Interviewer: The target is a DUF6318 domain-containing protein from Micrococcaceae: MADETPTATAAATPTSTPSAVYKPADASGPAQNVPVPVLPEVAKTETKEGAEAFTKYWFSVLSYAYETGDTDALSKLSKPGCAFCQGLVADIEAAWAEGKWVSGGQIEIPVATATPSTDGSTQVVLQVLQKELVIRNQDGSPYQEKTAATNSGSVAMLNFADSGWVVNDLGLIR

The starting nanobody, numbered sequentially along its chain, is: QVQLVESGGGLVQAGGSLRLSCAASGSSIKYYTIGWYRQAPGKQRELVAAISSDGSTDYADSVKGRFTLSRDNAKNTVYLQMNSLKPEDTAVYYCNVERFLGYWGQGTQVTVSS

Structure prediction before any mutation:
């Protein structure tokens, strides 16, 4: 009768890997395992539909930046000369400084309408629905008065570059 | 990047005047709608005045005729001239570009004594 050899170490069969589970931000902490927005295939085309899809994608990247504090993609999809875009980046970076985070602020774009021109620029007029958000201190308390939910009009000015669509200007319709 | 800094607040007697400045650094402000907001203790923040990129202005009813908003693009600055001040104008005043996040700086205190 042979005794069982002690269990080998090192190359042991992996146990189940915990699934990364998305958890939205709340008063107890920032969001976890936030899905990275994916650029739709149509948004890669120099068309009206591509411009509209890209603009919706850009706002999903904005929402991702709220939720994670990661502004890299938002910055790369925006021209340095887009002062509105740069201001948003700076706002998000300030909101995430010193252990703060953003909760809420989910964005939906029910309507986006592109008007392309022959010079390569494209205007996109859109409706932006943003849910209420709270910037939270490290202890979870509100840093400032909540930002109320909004339903606003916006205009994005796009260019189609070698790297794809980019936002060169952005503003609110009043 | 655009960073806005408010200044010009202070203590003033009723009927007096103050001029608030909103100085921008980084990008030019000429393409933005810039708003002045105020928050009195225990109250919600309210829009006081806004100047859009084309120079048009809007004012809250409570300040019309007393407050004047102007933009100096060469100095990258927006000014709020506040005349005929009332104790009810006592608040922290903020300038901000209307943007989706709604992040607020520290503001500048205006105190109007009776």
């Amino acid at each position: 009768m042979a005794d069982e050899t002690p269990t080998a170490t090192a190359a042991a069969t992996p146990t189940s890997t915990p699934s990364a589970v998305y958890k939205p931000a709340d008063a107890s902490g920032p969001a976890q395992n936030v899905p990275v927005p994916v650029l739709p295939e149509v948004a890669k085309t120099e068309t009206k539909e591509g411009a509209e899809a890209f603009t919706k994608y850009w706002f999903s990247v904005l929402s991702y930046a709220y939720e994670t504090g990661d502004t890299d993609a938002l910055s790369k999809l925006s021209k340095p000369g887009c002062a509105f875009c740069q201001g948003l980046v700076a706002d998000i970076e300030a909101a995430w400084a010193e252990g703060k985070w953003v909760s809420g602020g989910q964005i939906e774009i029910p309507v986006a309408t592109a008007t392309p021109s022959t010079d390569g620029s494209t205007q996109v007029v859109l409706q932006v629905l943003q849910k209420e958000l709270v910037i939270r201190n490290q202890d979870g308390s509100p840093y400032q008065e909540k930002t109320a939910a909004t339903n606003s009009g916006s205009v994005a000015m796009l260019n189609f570059a070698d790297s794809g669509w980019v936002v060169n200007d952005l503003g609110l319709i009043r | 990047q655009v960073q806005l800094v408010e200044s010009g607040g202070g203590l003033v007697q009723a009927g007096g005047s103050l001029r608030l400045s909103c100085a921008a650094s980084g990008s030019s402000i000429k393409y933005y709608t810039i708003g002045w907001y105020r928050q009195a203790p225990g109250k919600q923040r309210e829009l006081v005045a806004a100047i859009s990129s084309d120079g048009s202005t809007d004012y809250a009813d409570s300040v019309k005729g007393r407050f004047t908003l102007s933009r100096d693009n060469a100095k990258n600055t927006v000014y709020l001239q506040m005349n005929s001040l009332k104790p009810e104008d006592t608040a922290v005043y903020y300038c901000n570009v209307e943007r989706f996040l709604g992040y607020w700086g520290q503001g500048t205190q205006v105190t109007v004594s009776s």

Designer: All the structures and binding effects here come from computation rather than measurement.

Interviewer: The first candidate combines Y32F and G102E. The binder's Tyr32, in CDR1, packs against target Ala83 and Phe84 and hydrogen-bonds to their backbone. In CDR3, Gly102 makes a backbone hydrogen bond to target Gln144. Does this variant retain less predicted affinity than the starting design?

Designer: Yes, it retains less, and no reliable pose emerges. Losing the hydroxyl or crowding the glycine's position could each be responsible. The starting design remains the running best.

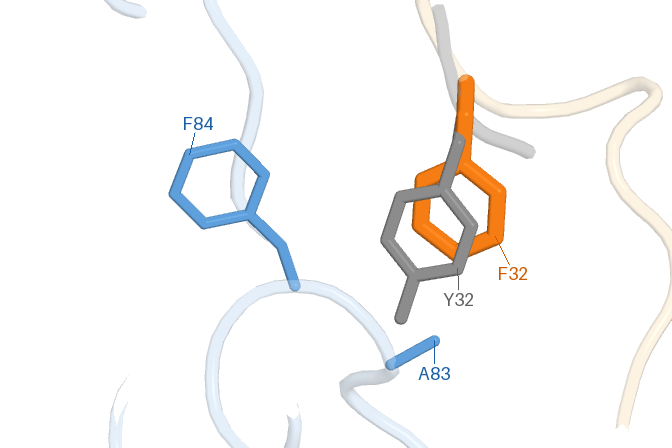
Y32F near target Ala83 and Phe84, with the old side chain gray, the new one orange and target residues blue. These views use one predicted model apiece and draw its polar contacts as dashes; the description keeps to bonds found in a majority of the models.

Interviewer: Next come R99V and Y103N in CDR3. Arg99 lies against target Phe84, Gly87 and Leu88 and forms a salt bridge with Asp91. Tyr103 contacts target Asp91, Ala94, Ala95 and Ile135 and hydrogen-bonds to Tyr143. Assess whether the pair damages binding.

Designer: It does; predicted binding suffers badly, and the placement is uncertain. Both replacements are smaller and may leave gaps, but their effects can't be separated.

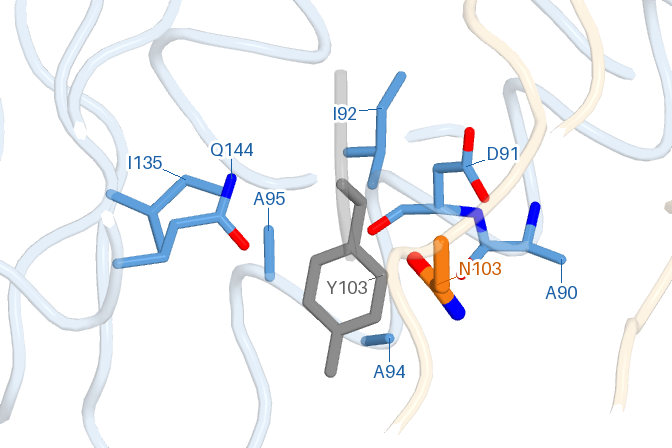
Y103N, laid onto the earlier design's pose, near target Asp91, Ala94, Ala95 and Ile135.

Interviewer: Leu101, also in CDR3, nestles against target Tyr66, Asp91, Ile92 and Leu133, while its backbone hydrogen-bonds to Tyr66 and Thr147. Before I put L101I on the order sheet, does it hurt binding?

Designer: No, it's predicted to be essentially neutral. Isoleucine keeps the same contacts, suggesting that this largely hydrophobic pocket accepts either branching pattern. We keep leucine.

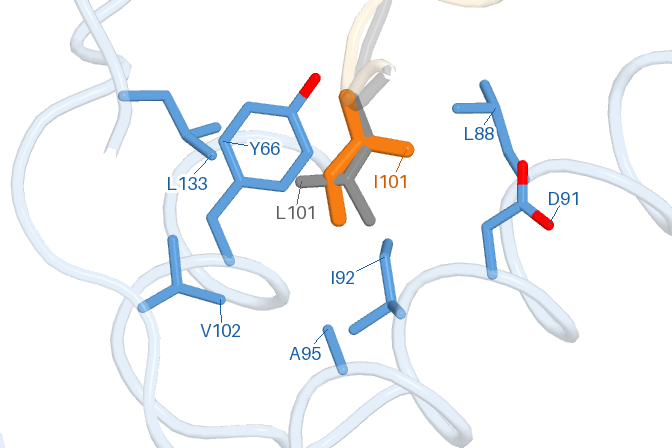
L101I among target Tyr66, Asp91, Ile92 and Leu133.

Interviewer: Now pair L101I with R99F, replacing the arginine that reaches target Asp91. Does that undermine what the running best does well?

Designer: Yes, predicted binding weakens, with no dependable pose. Since L101I is neutral alone, suspicion falls on Phe99, whose rigid ring may fit poorly where a flexible chain lay.

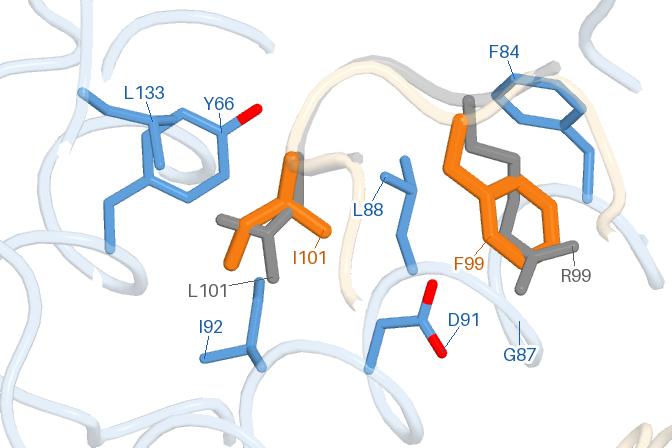
L101I and R99F with target Tyr66, Phe84, Leu88 and Asp91.

Interviewer: The binder's Phe100 sits among target Phe59, Phe84, Leu88, Val128 and Leu172, its backbone bonded to Gln130. Leu101 fills the neighboring pocket. Would F100Y with L101F leave it binding any differently?

Designer: Yes, more strongly in the prediction, and this becomes the running best. Tyr100 keeps most of that packing, reaches target Leu62 and hydrogen-bonds to Ser154. Phe101 gives up the leucine's backbone bonds but extends to target Ile135. The new polar anchor and the fuller pocket could both contribute.

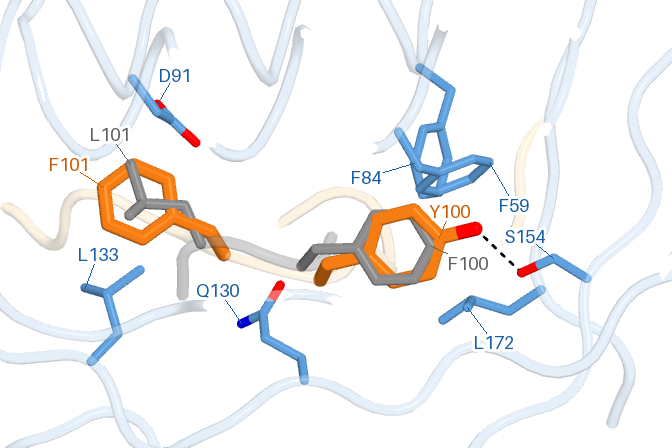
F100Y and L101F with target Phe59, Phe84, Leu133 and Ser154.

Interviewer: Take S52T and Y100R. Ser52, in CDR2, only grazes target Arg174, whereas Tyr100 occupies the hydrophobic pocket by Ser154. Does this variant retain less affinity?

Designer: Yes, far less is predicted, and it has no convincing pose. Burying arginine's charge among nonpolar residues is the likelier cause, although S52T isn't tested separately.

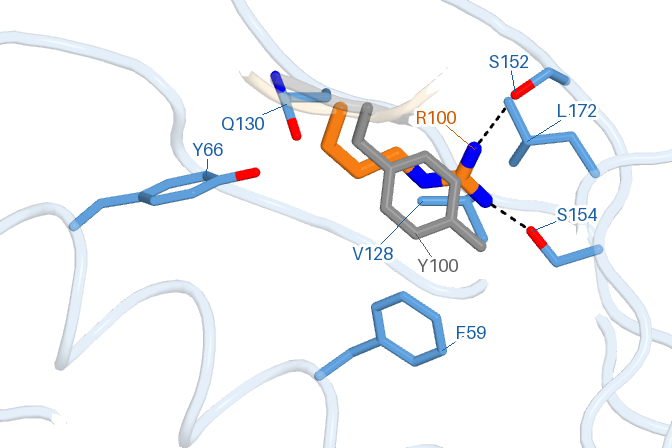
Y100R near target Phe59, Val128, Ser154 and Leu172.

Interviewer: Y100L and F101W replace the rings touching target Ser154 and Ile135, respectively. Assess whether they damage binding.

Designer: They do; modelled binding suffers. Trp101 keeps its packing and hydrogen-bonds to target Tyr66, but Leu100 loses target Leu62, Leu172, Gln130 and Ser154. That suggests leucine underfills its pocket, while leaving tryptophan's own effect open.

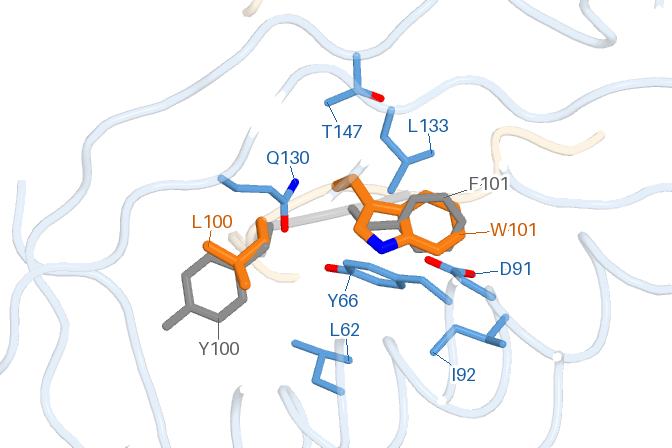
Y100L and F101W with target Leu62, Tyr66, Ile92 and Gln130.

Interviewer: Asp58, in CDR2, forms a salt bridge with target Arg174. Before I order D58T together with Y100R, which removes the pocket's tyrosine, does the pair hurt binding?

Designer: Yes, predicted binding suffers severely, and the pose is unresolved. The lost salt bridge may matter, but Arg100 is the common factor with the S52T candidate.

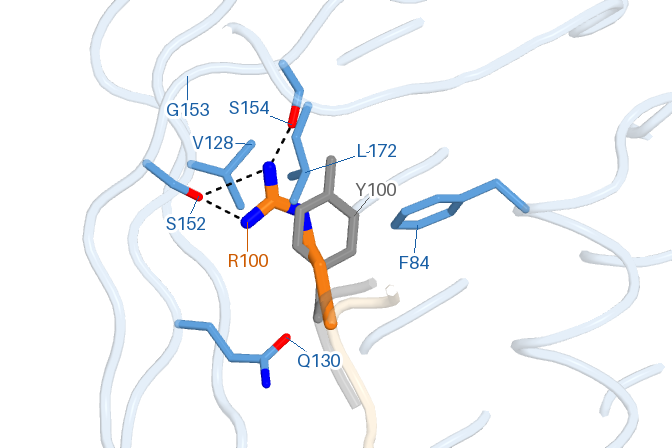
Y100R near target Phe84, Val128, Gln130 and Leu172.

Interviewer: Y100F removes the hydroxyl bonded to target Ser154, and F101N replaces the ring against Ile92 and Leu133. Do they undermine the running best?

Designer: Yes, heavily, by the prediction, and no trustworthy pose remains. The starting design accommodates Phe100, so I suspect the small, polar Asn101 is a poor match for its greasy surroundings.

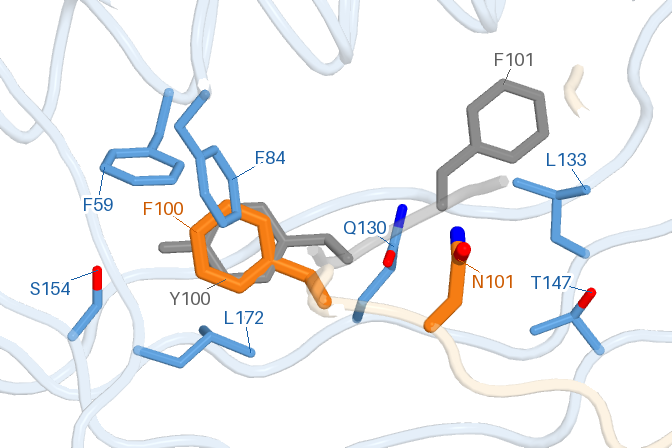
Y100F and F101N with target Phe59, Phe84, Leu133 and Ser154.

Interviewer: Arg99 still rests on target Phe84, Gly87 and Leu88 and pairs with Asp91. Would R99F alone change binding?

Designer: Yes, it's expected to bind much more weakly, and can't be placed with confidence. This isolates the mutation. Phenylalanine offers the target's Asp91 no partner, and its ring may be awkward against that helix.

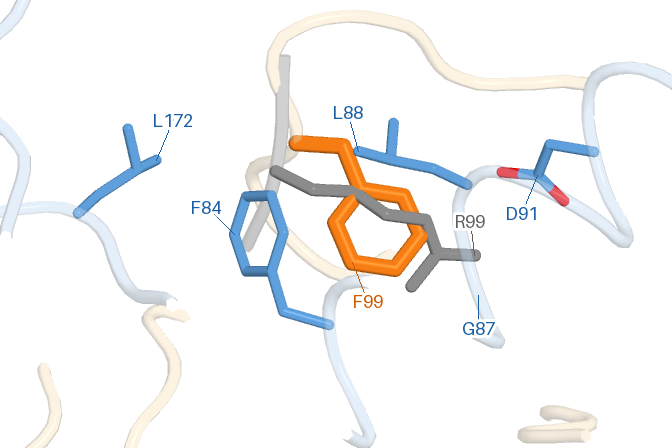
R99F beside target Phe84, Gly87, Leu88 and Asp91.

Interviewer: Thr33, in CDR1, just brushes target Arg174. Does the T33D variant retain less affinity?

Designer: No, its predicted affinity is about the same. Asp33 forms a salt bridge with that arginine, but the binder's Asp58 loses its own. It looks like an exchange of partners, so we keep threonine.

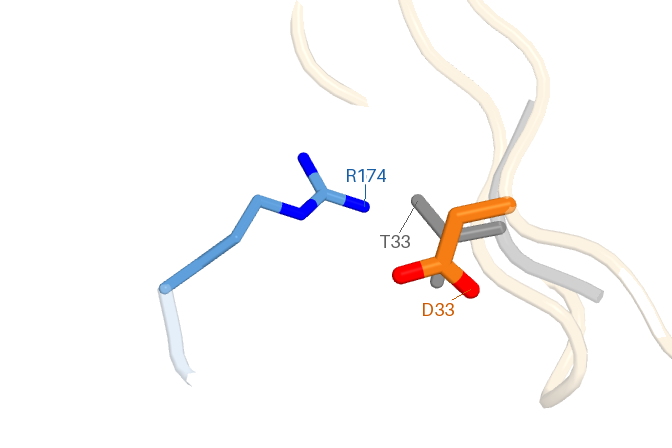
T33D beside target Arg174.

Interviewer: Assess whether R99W damages binding, given Arg99's contacts along the target helix from Phe84 to Asp91.

Designer: It does; computed binding drops. Trp99 touches target Phe84 and Leu172 but loses Gly87, Leu88 and the salt bridge. A bulky ring seems unable to follow arginine's path.

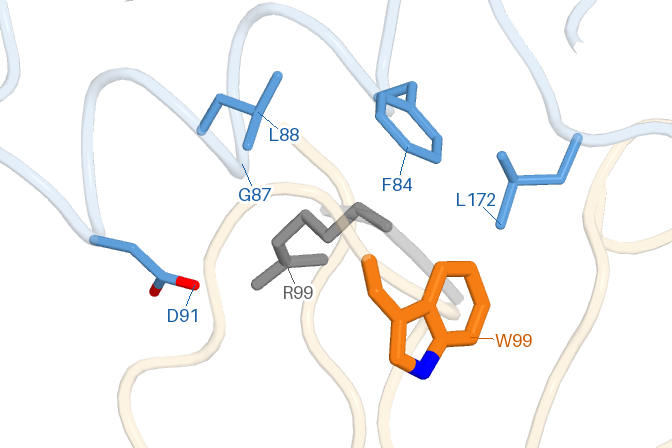
R99W near target Phe84, Asp91 and Leu172.

Interviewer: In the running best, Tyr32 contacts only target Ala83, and Arg99 keeps its bridge to Asp91. Before I order Y32L with R99S, do they hurt binding?

Designer: No, they're predicted to help, giving a new running best. Leu32 packs against target Ala83 and Phe84, while Ser99 touches only Phe84. So the salt bridge appears dispensable. The contacts don't readily explain the gain, though serine may relieve crowding.

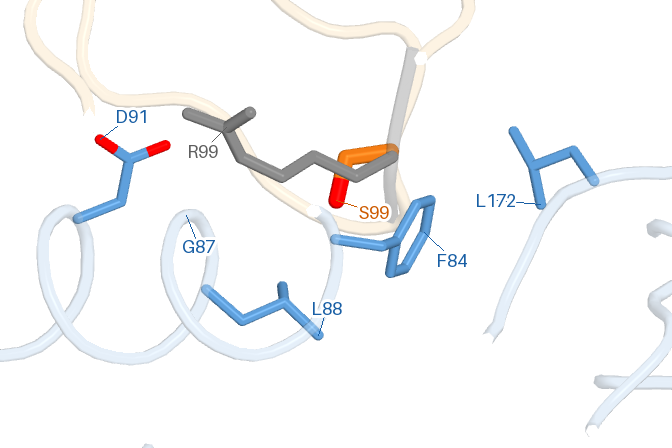
R99S beside target Phe84, Gly87, Leu88 and Asp91.

Interviewer: The binder's Tyr103 now lies against target Asp91, Ala94, Ala95 and Lys100 and hydrogen-bonds to Tyr143. Does Y103W undermine the running best?

Designer: No, it keeps pace in the prediction. Trp103 loses the hydrogen bond but adds packing with target Ile135, plausibly an even trade. Tyrosine stays.

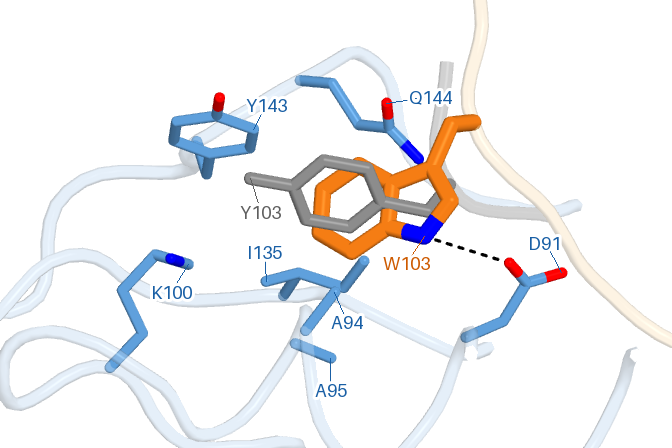
Y103W with target Ala94, Lys100, Ile135 and Tyr143.

Interviewer: Y100F and F101L restore the starting residues. Tyr100 currently bonds to target Ser154, and Phe101 reaches Ala95 and Ile135. Would the reversal change binding?

Designer: Yes, predicted binding is weaker. Phe100 loses target Ser154 and Leu62. Leu101 regains a backbone bond to target Thr147 but falls short of Ala95 and Ile135. This supports the Tyr100 and Phe101 pair without telling us which matters more.

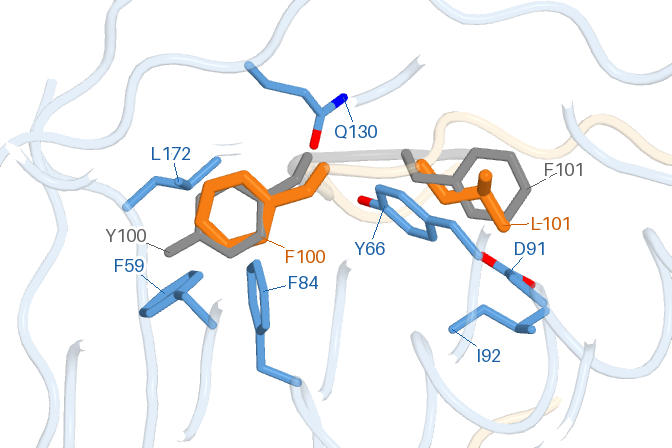
Y100F and F101L with target Phe59, Tyr66, Phe84 and Ile92.

Interviewer: Phe101 packs among target Tyr66, Ile92 and Leu133, and also touches Asp91. Does the F101R variant retain less affinity?

Designer: Yes, much less is predicted, with no well-defined pose. Despite the nearby aspartate, the pocket is mostly hydrophobic and probably can't compensate for stripping water from a charged group.

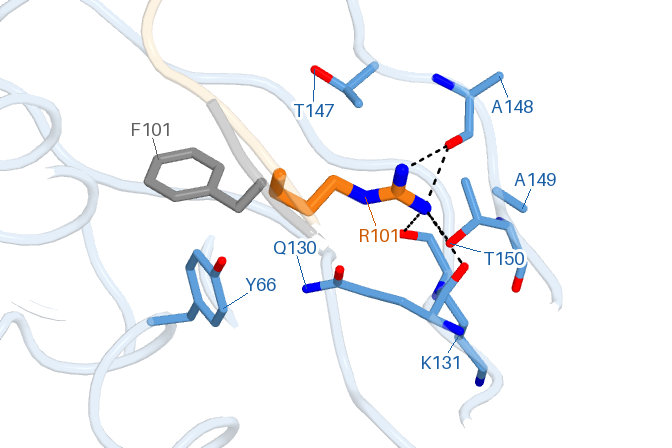
F101R near target Tyr66, Gln130, Lys131 and Thr147.

Interviewer: Leu32 rests on target Ala83 and Phe84. Assess whether L32Y, restoring the original tyrosine, damages binding.

Designer: It doesn't; predicted binding improves greatly, and this becomes the running best. The pose shifts. Tyr32 now packs against target Phe84 and Gly87, hydrogen-bonding to Asp91 and to the backbone of Gly87 and Leu88. The binder's Gln1 and Val2 also gain backbone bonds to target Tyr143 and Gln144.

Arg99 used to cover that same stretch of helix, so serine probably makes room for the tyrosine. Indeed, R99S is the only difference from the earlier running best that carried Tyr32, Tyr100 and Phe101.

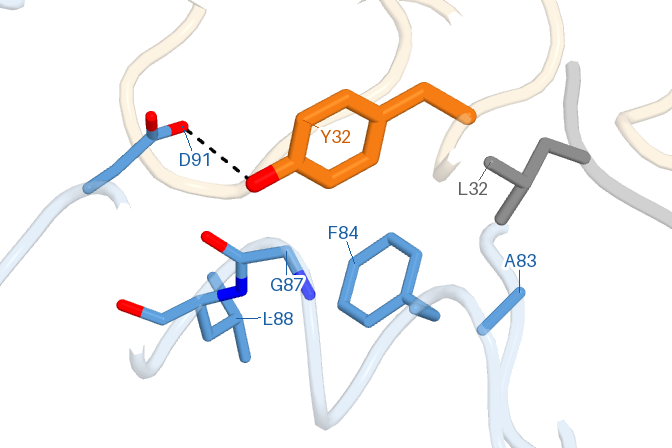
L32Y with target Phe84, Gly87, Leu88 and Asp91.

Interviewer: Glu98, in CDR3, forms a salt bridge with target Arg174, and Tyr100 still fills its pocket. Before I order E98F with Y100R, do they hurt binding?

Designer: Yes, predicted binding falls sharply, and the model settles on no clear pose. Every candidate with Arg100 fares far worse, consistent with an unwelcome buried charge, so the cost of E98F itself is unknown.

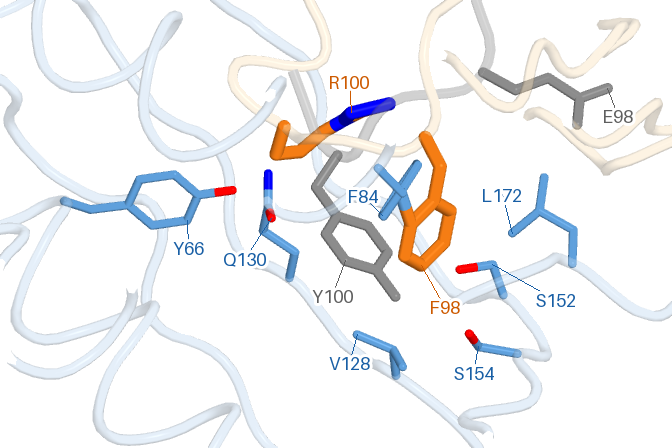
Y100R and E98F with target Phe84, Val128, Gln130 and Leu172.

Interviewer: Which design comes out best overall?

Designer: The one from the L32Y candidate, which differs from the start by R99S, F100Y and L101F. It has a confidently modelled interface and far better predicted binding: QVQLVESGGGLVQAGGSLRLSCAASGSSIKYYTIGWYRQAPGKQRELVAAISSDGSTDYADSVKGRFTLSRDNAKNTVYLQMNSLKPEDTAVYYCNVESYFGYWGQGTQVTVSS

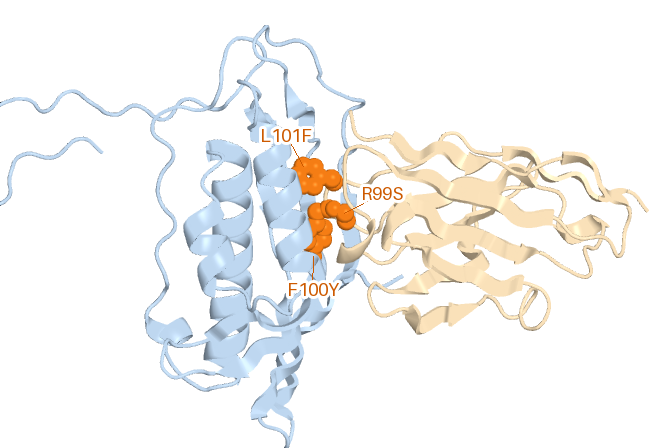
The final complex, with the target pale blue, the binder pale orange and side chains that differ from the start as orange spheres.

Interviewer: What does this target want from a binder?

Designer: The predictions favor neighboring aromatic residues in CDR3. Tyr100 fills the pocket lined by target Phe59, Leu62, Phe84, Val128 and Leu172, with its hydroxyl reaching Ser154. Phe101 packs among target Tyr66, Ile92, Leu133 and Ile135.

They also favor a small residue, serine, at binder position 99, combined with a Tyr32 that can hydrogen-bond to the target helix at Gly87, Leu88 and Asp91. The binder's Tyr31 lies along that helix too, and its N-terminus meets the loop at target Tyr143 and Gln144. The acidic Asp58 and Glu98 pair with target Arg174, though another acid at binder position 33 brings no predicted gain.

The choices to avoid are bulky aromatics at binder position 99, arginine in either hydrophobic pocket and, on less direct evidence, leucine at 100 or a small polar side chain at 101.